Side chains at the interface of a minibinder and a Bacteroidota acyltransferase

The surface covered by this binder was largely helical and hydrophobic. It ran from the target's N-terminus, across a helix bearing a tryptophan and a threonine, to a stretch rich in phenylalanine and aliphatic residues. The target was a phospholipid/glycerol acyltransferase domain-containing protein from Bacteroidota, and the sequence used may be one domain of it. All structures and binding outcomes described here were computed rather than measured.

Target sequence: MKSFSNFILRLIGWKITGQTELPEKCVICVAPHTSNWDLPLGLTVYSALGRKASFLIKKEWFFFPMNLIFKGLGGIPVDRSRKTSLTEQMSEIYAKRENFQLAITPEATRKLNAEWKKGFYFIALAANVPIVVAALDYGKKEADFKKILMPTGDVDADLEIIKACYKGVVAKHPQYFSL

Starting binder, 75 residues: SMINYLIDLFRDFMKFLKKFEDSEDGPEILILGIWIFLLFAQRKLNKVPGGVSEEEEREFLKELARITYETFFAN

At the start, the binder's first helix lay against the target around F64, P65 and M66, while its second helix supplied the rest of the interface. Each mutant was made from, and compared with, the best design so far, called the reference.

With Q42→S in the binder's second helix, the complex was predicted to form less readily. Glutamine had rested against target F4 and hydrogen-bonded to target S5. The shorter serine touched target M1 and F4 but made no such bond, which may have been the cost in this setting. The starting design remained the reference.

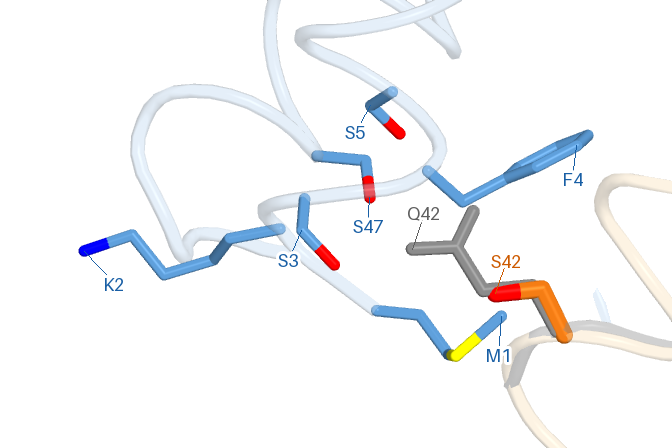
Binder Q42→S beside target M1, F4 and S5, with the old side chain in gray, the new one in orange and target residues in blue. Dashes in these pictures mark polar contacts in a single prediction; a bond that most other predictions lack is treated as absent in the text.

Checked in silico, N46→D, a turn farther along that helix, looked like a large downgrade. Asparagine had leaned on target M1, whereas the mutant could not be placed reliably on the target. Aspartate is nearly the same size, so its negative charge or the loss of the amide's hydrogen-bond donor was a likelier cause than shape. N46 was kept.

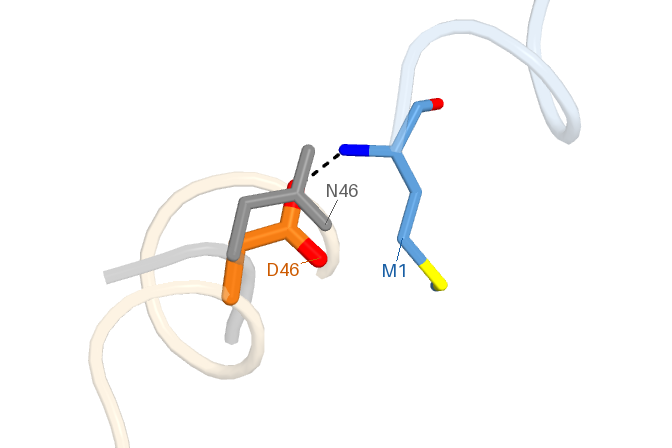
Binder N46→D next to target M1.

With L9→Y, L38→F and E54→Y in place, one in each binder helix, the target was predicted to be engaged far worse than by the reference. Binder L9 had touched target F64 and binder L38 target F4, while E54 had no lasting partner. No dependable complex emerged. The aromatic rings may have crowded sites that suited leucine, but no single mutation could be blamed, and all were dropped.

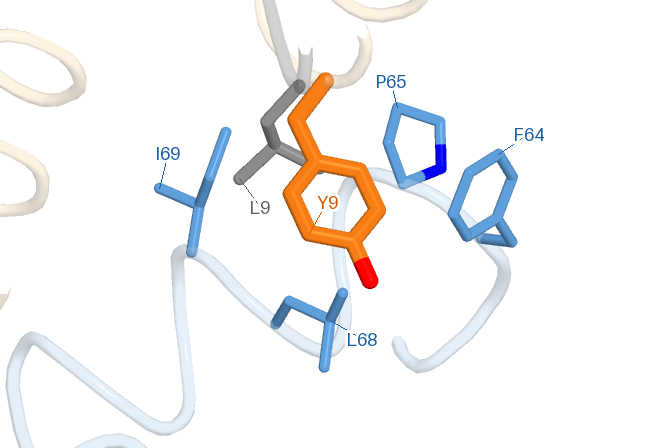
Binder L9→Y near target F64, P65 and L68.

The computed verdict on I36→M, in the second helix, was improved binding. Isoleucine had only grazed target P40, I69 and L73, but methionine settled against target L39, P40, L43, F70 and L73. Its unbranched, flexible chain probably reached into a hydrophobic recess that the shorter, branched isoleucine could not fill. Binder R43 also lost its contact with target K52, perhaps easing repulsion between their positive charges. This mutant became the reference.

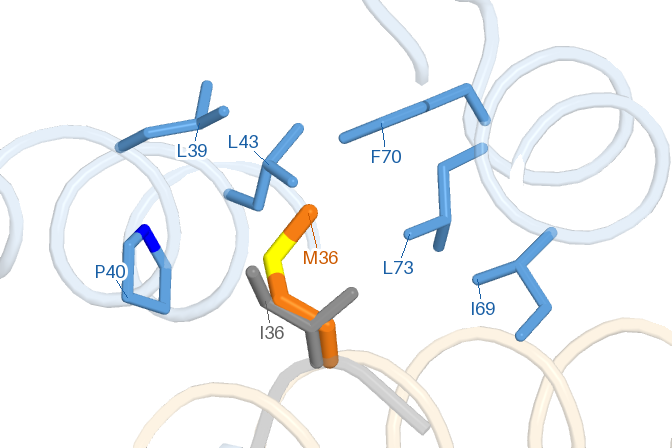
Binder I36→M among target L39, P40, L43, F70 and L73.

Our calculations indicated that W35→F, at the neighboring binder position, strongly disfavored complex formation. Tryptophan had spread across target I8, W37, P40 and L41 and hydrogen-bonded to target T44. The mutant had no trustworthy placement. Phenylalanine is smaller and lacks the indole NH, so it plausibly gave up both packing area and a polar anchor. W35 stayed.

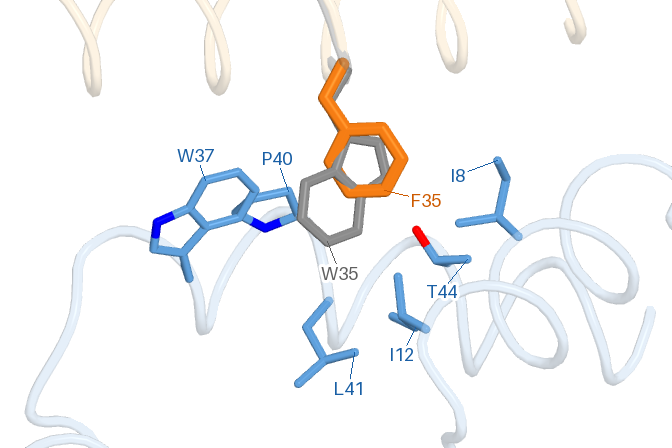
Binder W35→F with target I8, W37, P40, L41 and T44.

When the binder underwent E28→S, early in the second helix, its complex was expected to form far less readily. Glutamate had lain against target W37 and hydrogen-bonded to it, whereas serine kept no regular contact with the target. Length and negative charge were removed together, and either might have mattered. The mutation was discarded.

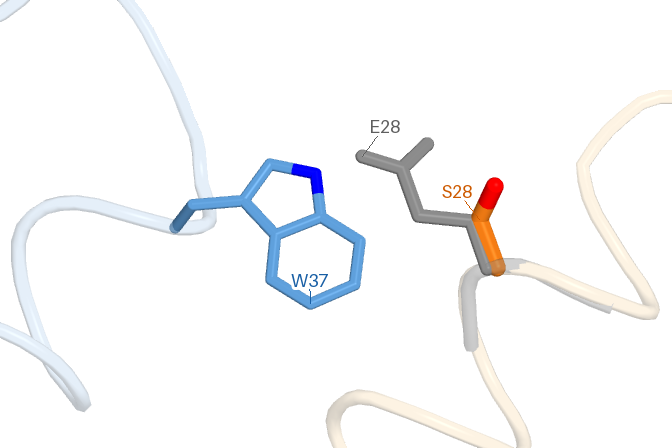
Binder E28→S beside target W37.

In silico, the combination of Y5→F, L39→F and L45→Y looked like a major step down. In the binder's first helix, Y5 had only brushed target L68. In the second, L45 had no persistent contact, but L39 had nestled against target F4, P40, L43 and T44. That central location made the ring at position 39 a natural suspect, although the mutations were not separated and the mutant's position on the target was uncertain. None was retained.

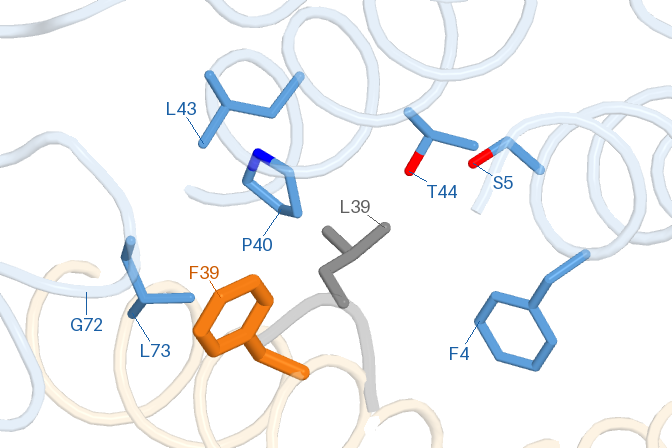
Binder L39→F amid target F4, P40, L43 and T44.

With Q42→S in place again, now alongside M36, the modelled target was engaged about as well as by the reference. Here glutamine had touched target M1 and F4 and bonded to the M1 backbone instead of S5. Serine kept only F4, and binder F16 shifted from target P65 to W61. The value of the glutamine evidently depended on the rest of the interface, since the same mutation had earlier been costly. The reference did not change.

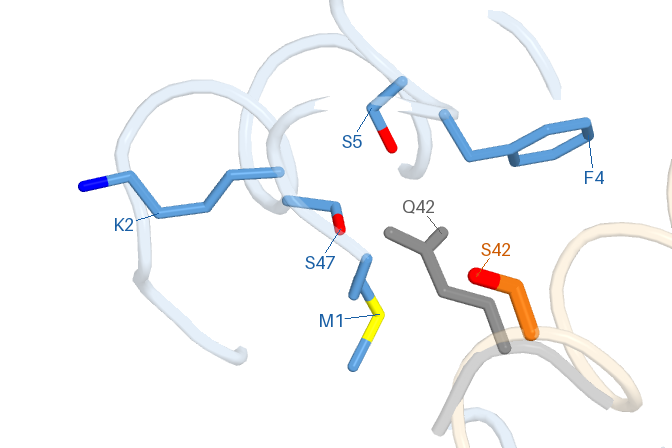
Binder Q42→S in the M36 background, near target M1, F4 and S5.

For binder E28→Q, the predicted verdict was greatly reduced binding. Glutamine still lay against target W37 but lost the hydrogen bond, and binder R43 again came close to the like charge of target K52. Because glutamine matches glutamate in length, reach alone seemed insufficient, and the negatively charged carboxylate appeared to matter. E28 was kept.

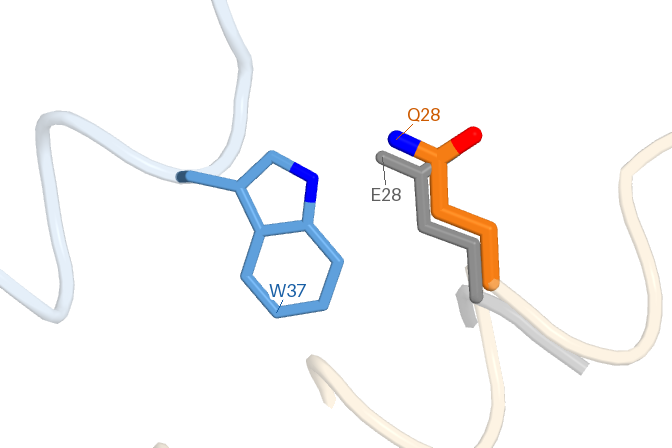
Binder E28→Q next to target W37.

The calculations indicated that L32→Q, one helical turn along, favored complex formation. Both side chains lay against target N36 and W37. An amide may have suited this partly polar edge better than leucine did, but the contacts offered no clear explanation. Elsewhere, binder F16 traded target P65 for W61, and binder L39 lost target P40. Binder E28 even lost its hydrogen bond to target W37, so that bond alone could not account for the value of glutamate. This mutant, carrying Q32 and M36, became the reference.

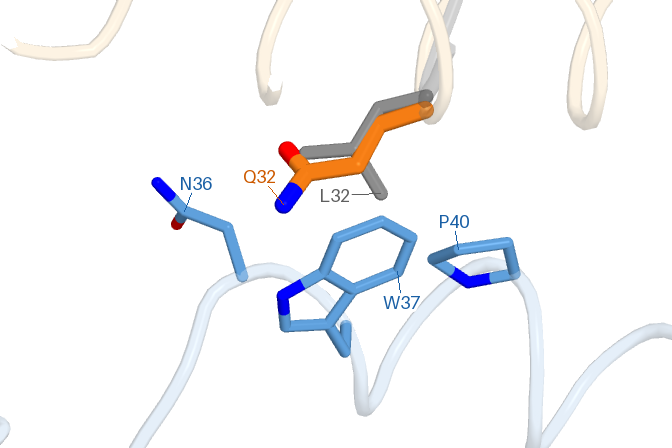
Binder L32→Q with target N36, W37 and P40.

After E28→P and L39→F in the second helix and E57→L in the third, the complex was predicted to form much less readily. Proline still touched target W37, though it has neither a charge nor a backbone NH, and L57 made no steady contact where glutamate had skimmed target M1. Binder L39 had met target F4 and T44, while F39 met target M1, L43, T44, S47 and L73. Meanwhile binder M36 lost target F70 and binder L38 lost target F4. The blame could not be apportioned, and all three mutations were dropped.

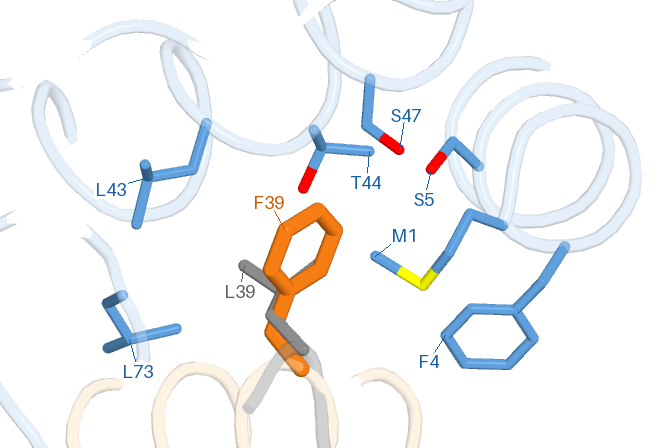
Binder L39→F, made together with E28→P and E57→L, near target M1, F4, L43, T44, S47 and L73.

Checked computationally, binder L39→Y looked like a severe downgrade. Leucine had fitted against target F4 and T44, but with tyrosine no reliable bound arrangement was found. A rigid ring tipped with a hydroxyl was probably too bulky for this site, and perhaps too polar as well. Leucine remained.

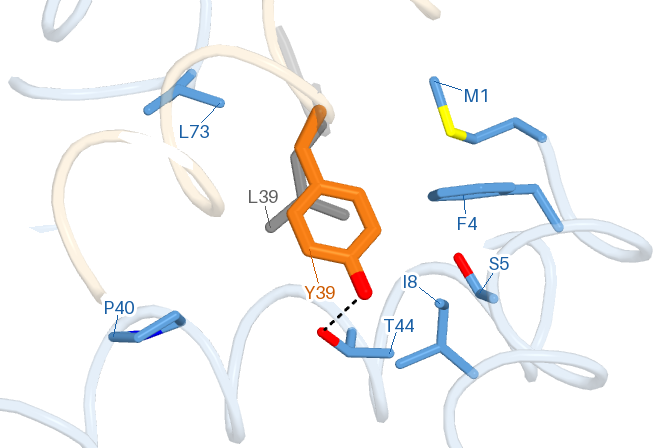
Binder L39→Y among target F4, P40, T44 and L73.

With Y5→I in the first helix and F40→I and R43→I in the second, the target was engaged, by prediction, far worse than by the reference. Binder Y5 had made only glancing contact with target L68. Binder F40, however, had covered target L68, I69, G72 and L73, and binder R43 had touched L73 and hydrogen-bonded to the backbone of G72 and L73. The mutant could not be positioned with confidence. Isoleucine offers neither a flat ring nor a side-chain donor, so either loss could have contributed. The reference stood.

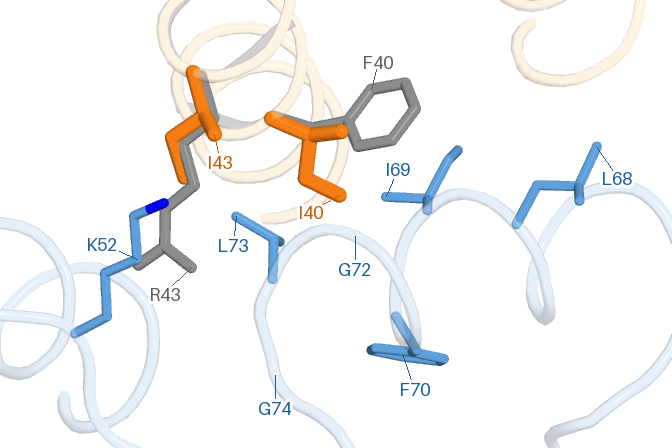
Binder F40→I and R43→I, laid onto the reference's pose, near target L68, I69, G72 and L73.

The computed verdict on binder L39→F alone was sharply reduced binding. The ring again left target F4, kept T44 and reached M1, L43, S47 and L73, while binder L38 also lost target F4. This mutation was therefore enough for a large loss, although that did not clear its earlier companions. A wider set of contacts did not mean a better fit, possibly because the added bulk disturbed packing around target F4. It was not carried forward.

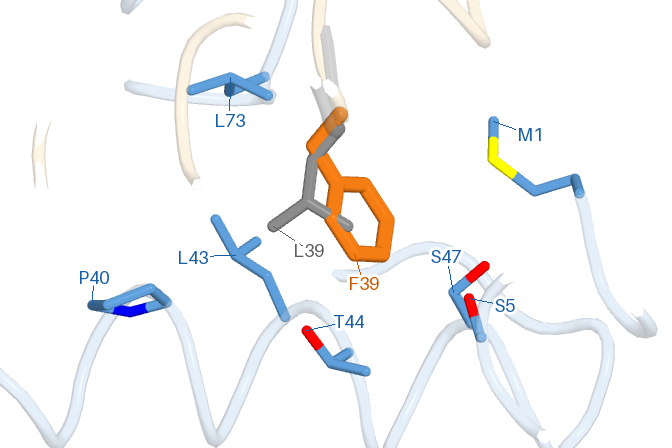
Binder L39→F alone, with target M1, L43, T44, S47 and L73.

Our calculations indicated that D12→E and F13→L in the first helix, together with Q42→K in the second, favored complex formation. Binder E12 touched target F64 and P65, as aspartate had. Binder L13 kept target M66 and I69 but gave up P65. Binder K42 stayed against target M1 and F4 without the backbone hydrogen bond, and binder L38 lost target F4, showing that this contact was not indispensable. The longer chains of glutamate and lysine may have lain more comfortably on nonpolar neighbors, but the contacts did not explain the gain, and no one mutation could be credited. All three entered the reference.

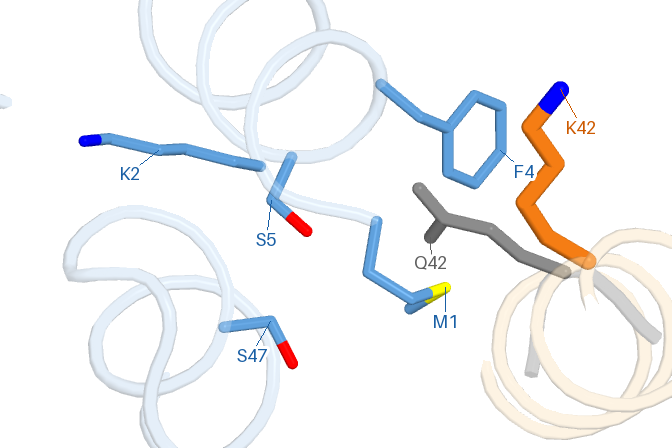
Binder Q42→K beside target M1, F4 and S5.

That mutant was the best design overall. It carried D12→E, F13→L, L32→Q, I36→M and Q42→K, had a confidently modelled interface, and was predicted to bind far better than the starting design.

Final binder: SMINYLIDLFRELMKFLKKFEDSEDGPEILIQGIWMFLLFAKRKLNKVPGGVSEEEEREFLKELARITYETFFAN

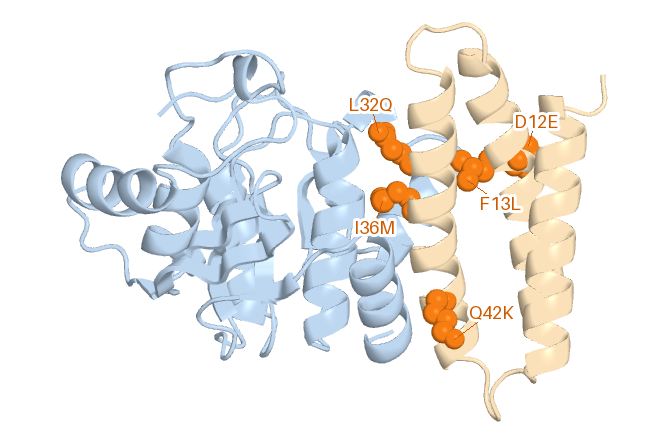
The whole final complex, with the target in pale blue, the binder in pale orange and the side chains that differ from the start as orange spheres.

Taken together, the predictions favored a binder whose second helix presented a closely fitted hydrophobic core. This meant tryptophan at 35, packing broadly and bonding to target T44, flexible methionine at 36, reaching toward target L39 and F70, and leucine rather than an aromatic ring at 39. Binder F40 and R43 met the target around G72 and L73 with a ring and a hydrogen-bond donor, though neither was tested alone. On the first helix, L9, E12, L13 and F16 covered the nonpolar patch from target W61 to I69.

Around that core, the predictions favored particular polar residues on the binder: glutamate at 28 and glutamine at 32 beside target W37, and asparagine at 46 near the target's N-terminus. Position 42 was more tolerant, depending on its background. They disfavored phenylalanine or tyrosine at 39, a smaller ring at 35, removal of the acid at 28 and introduction of an acid at 46.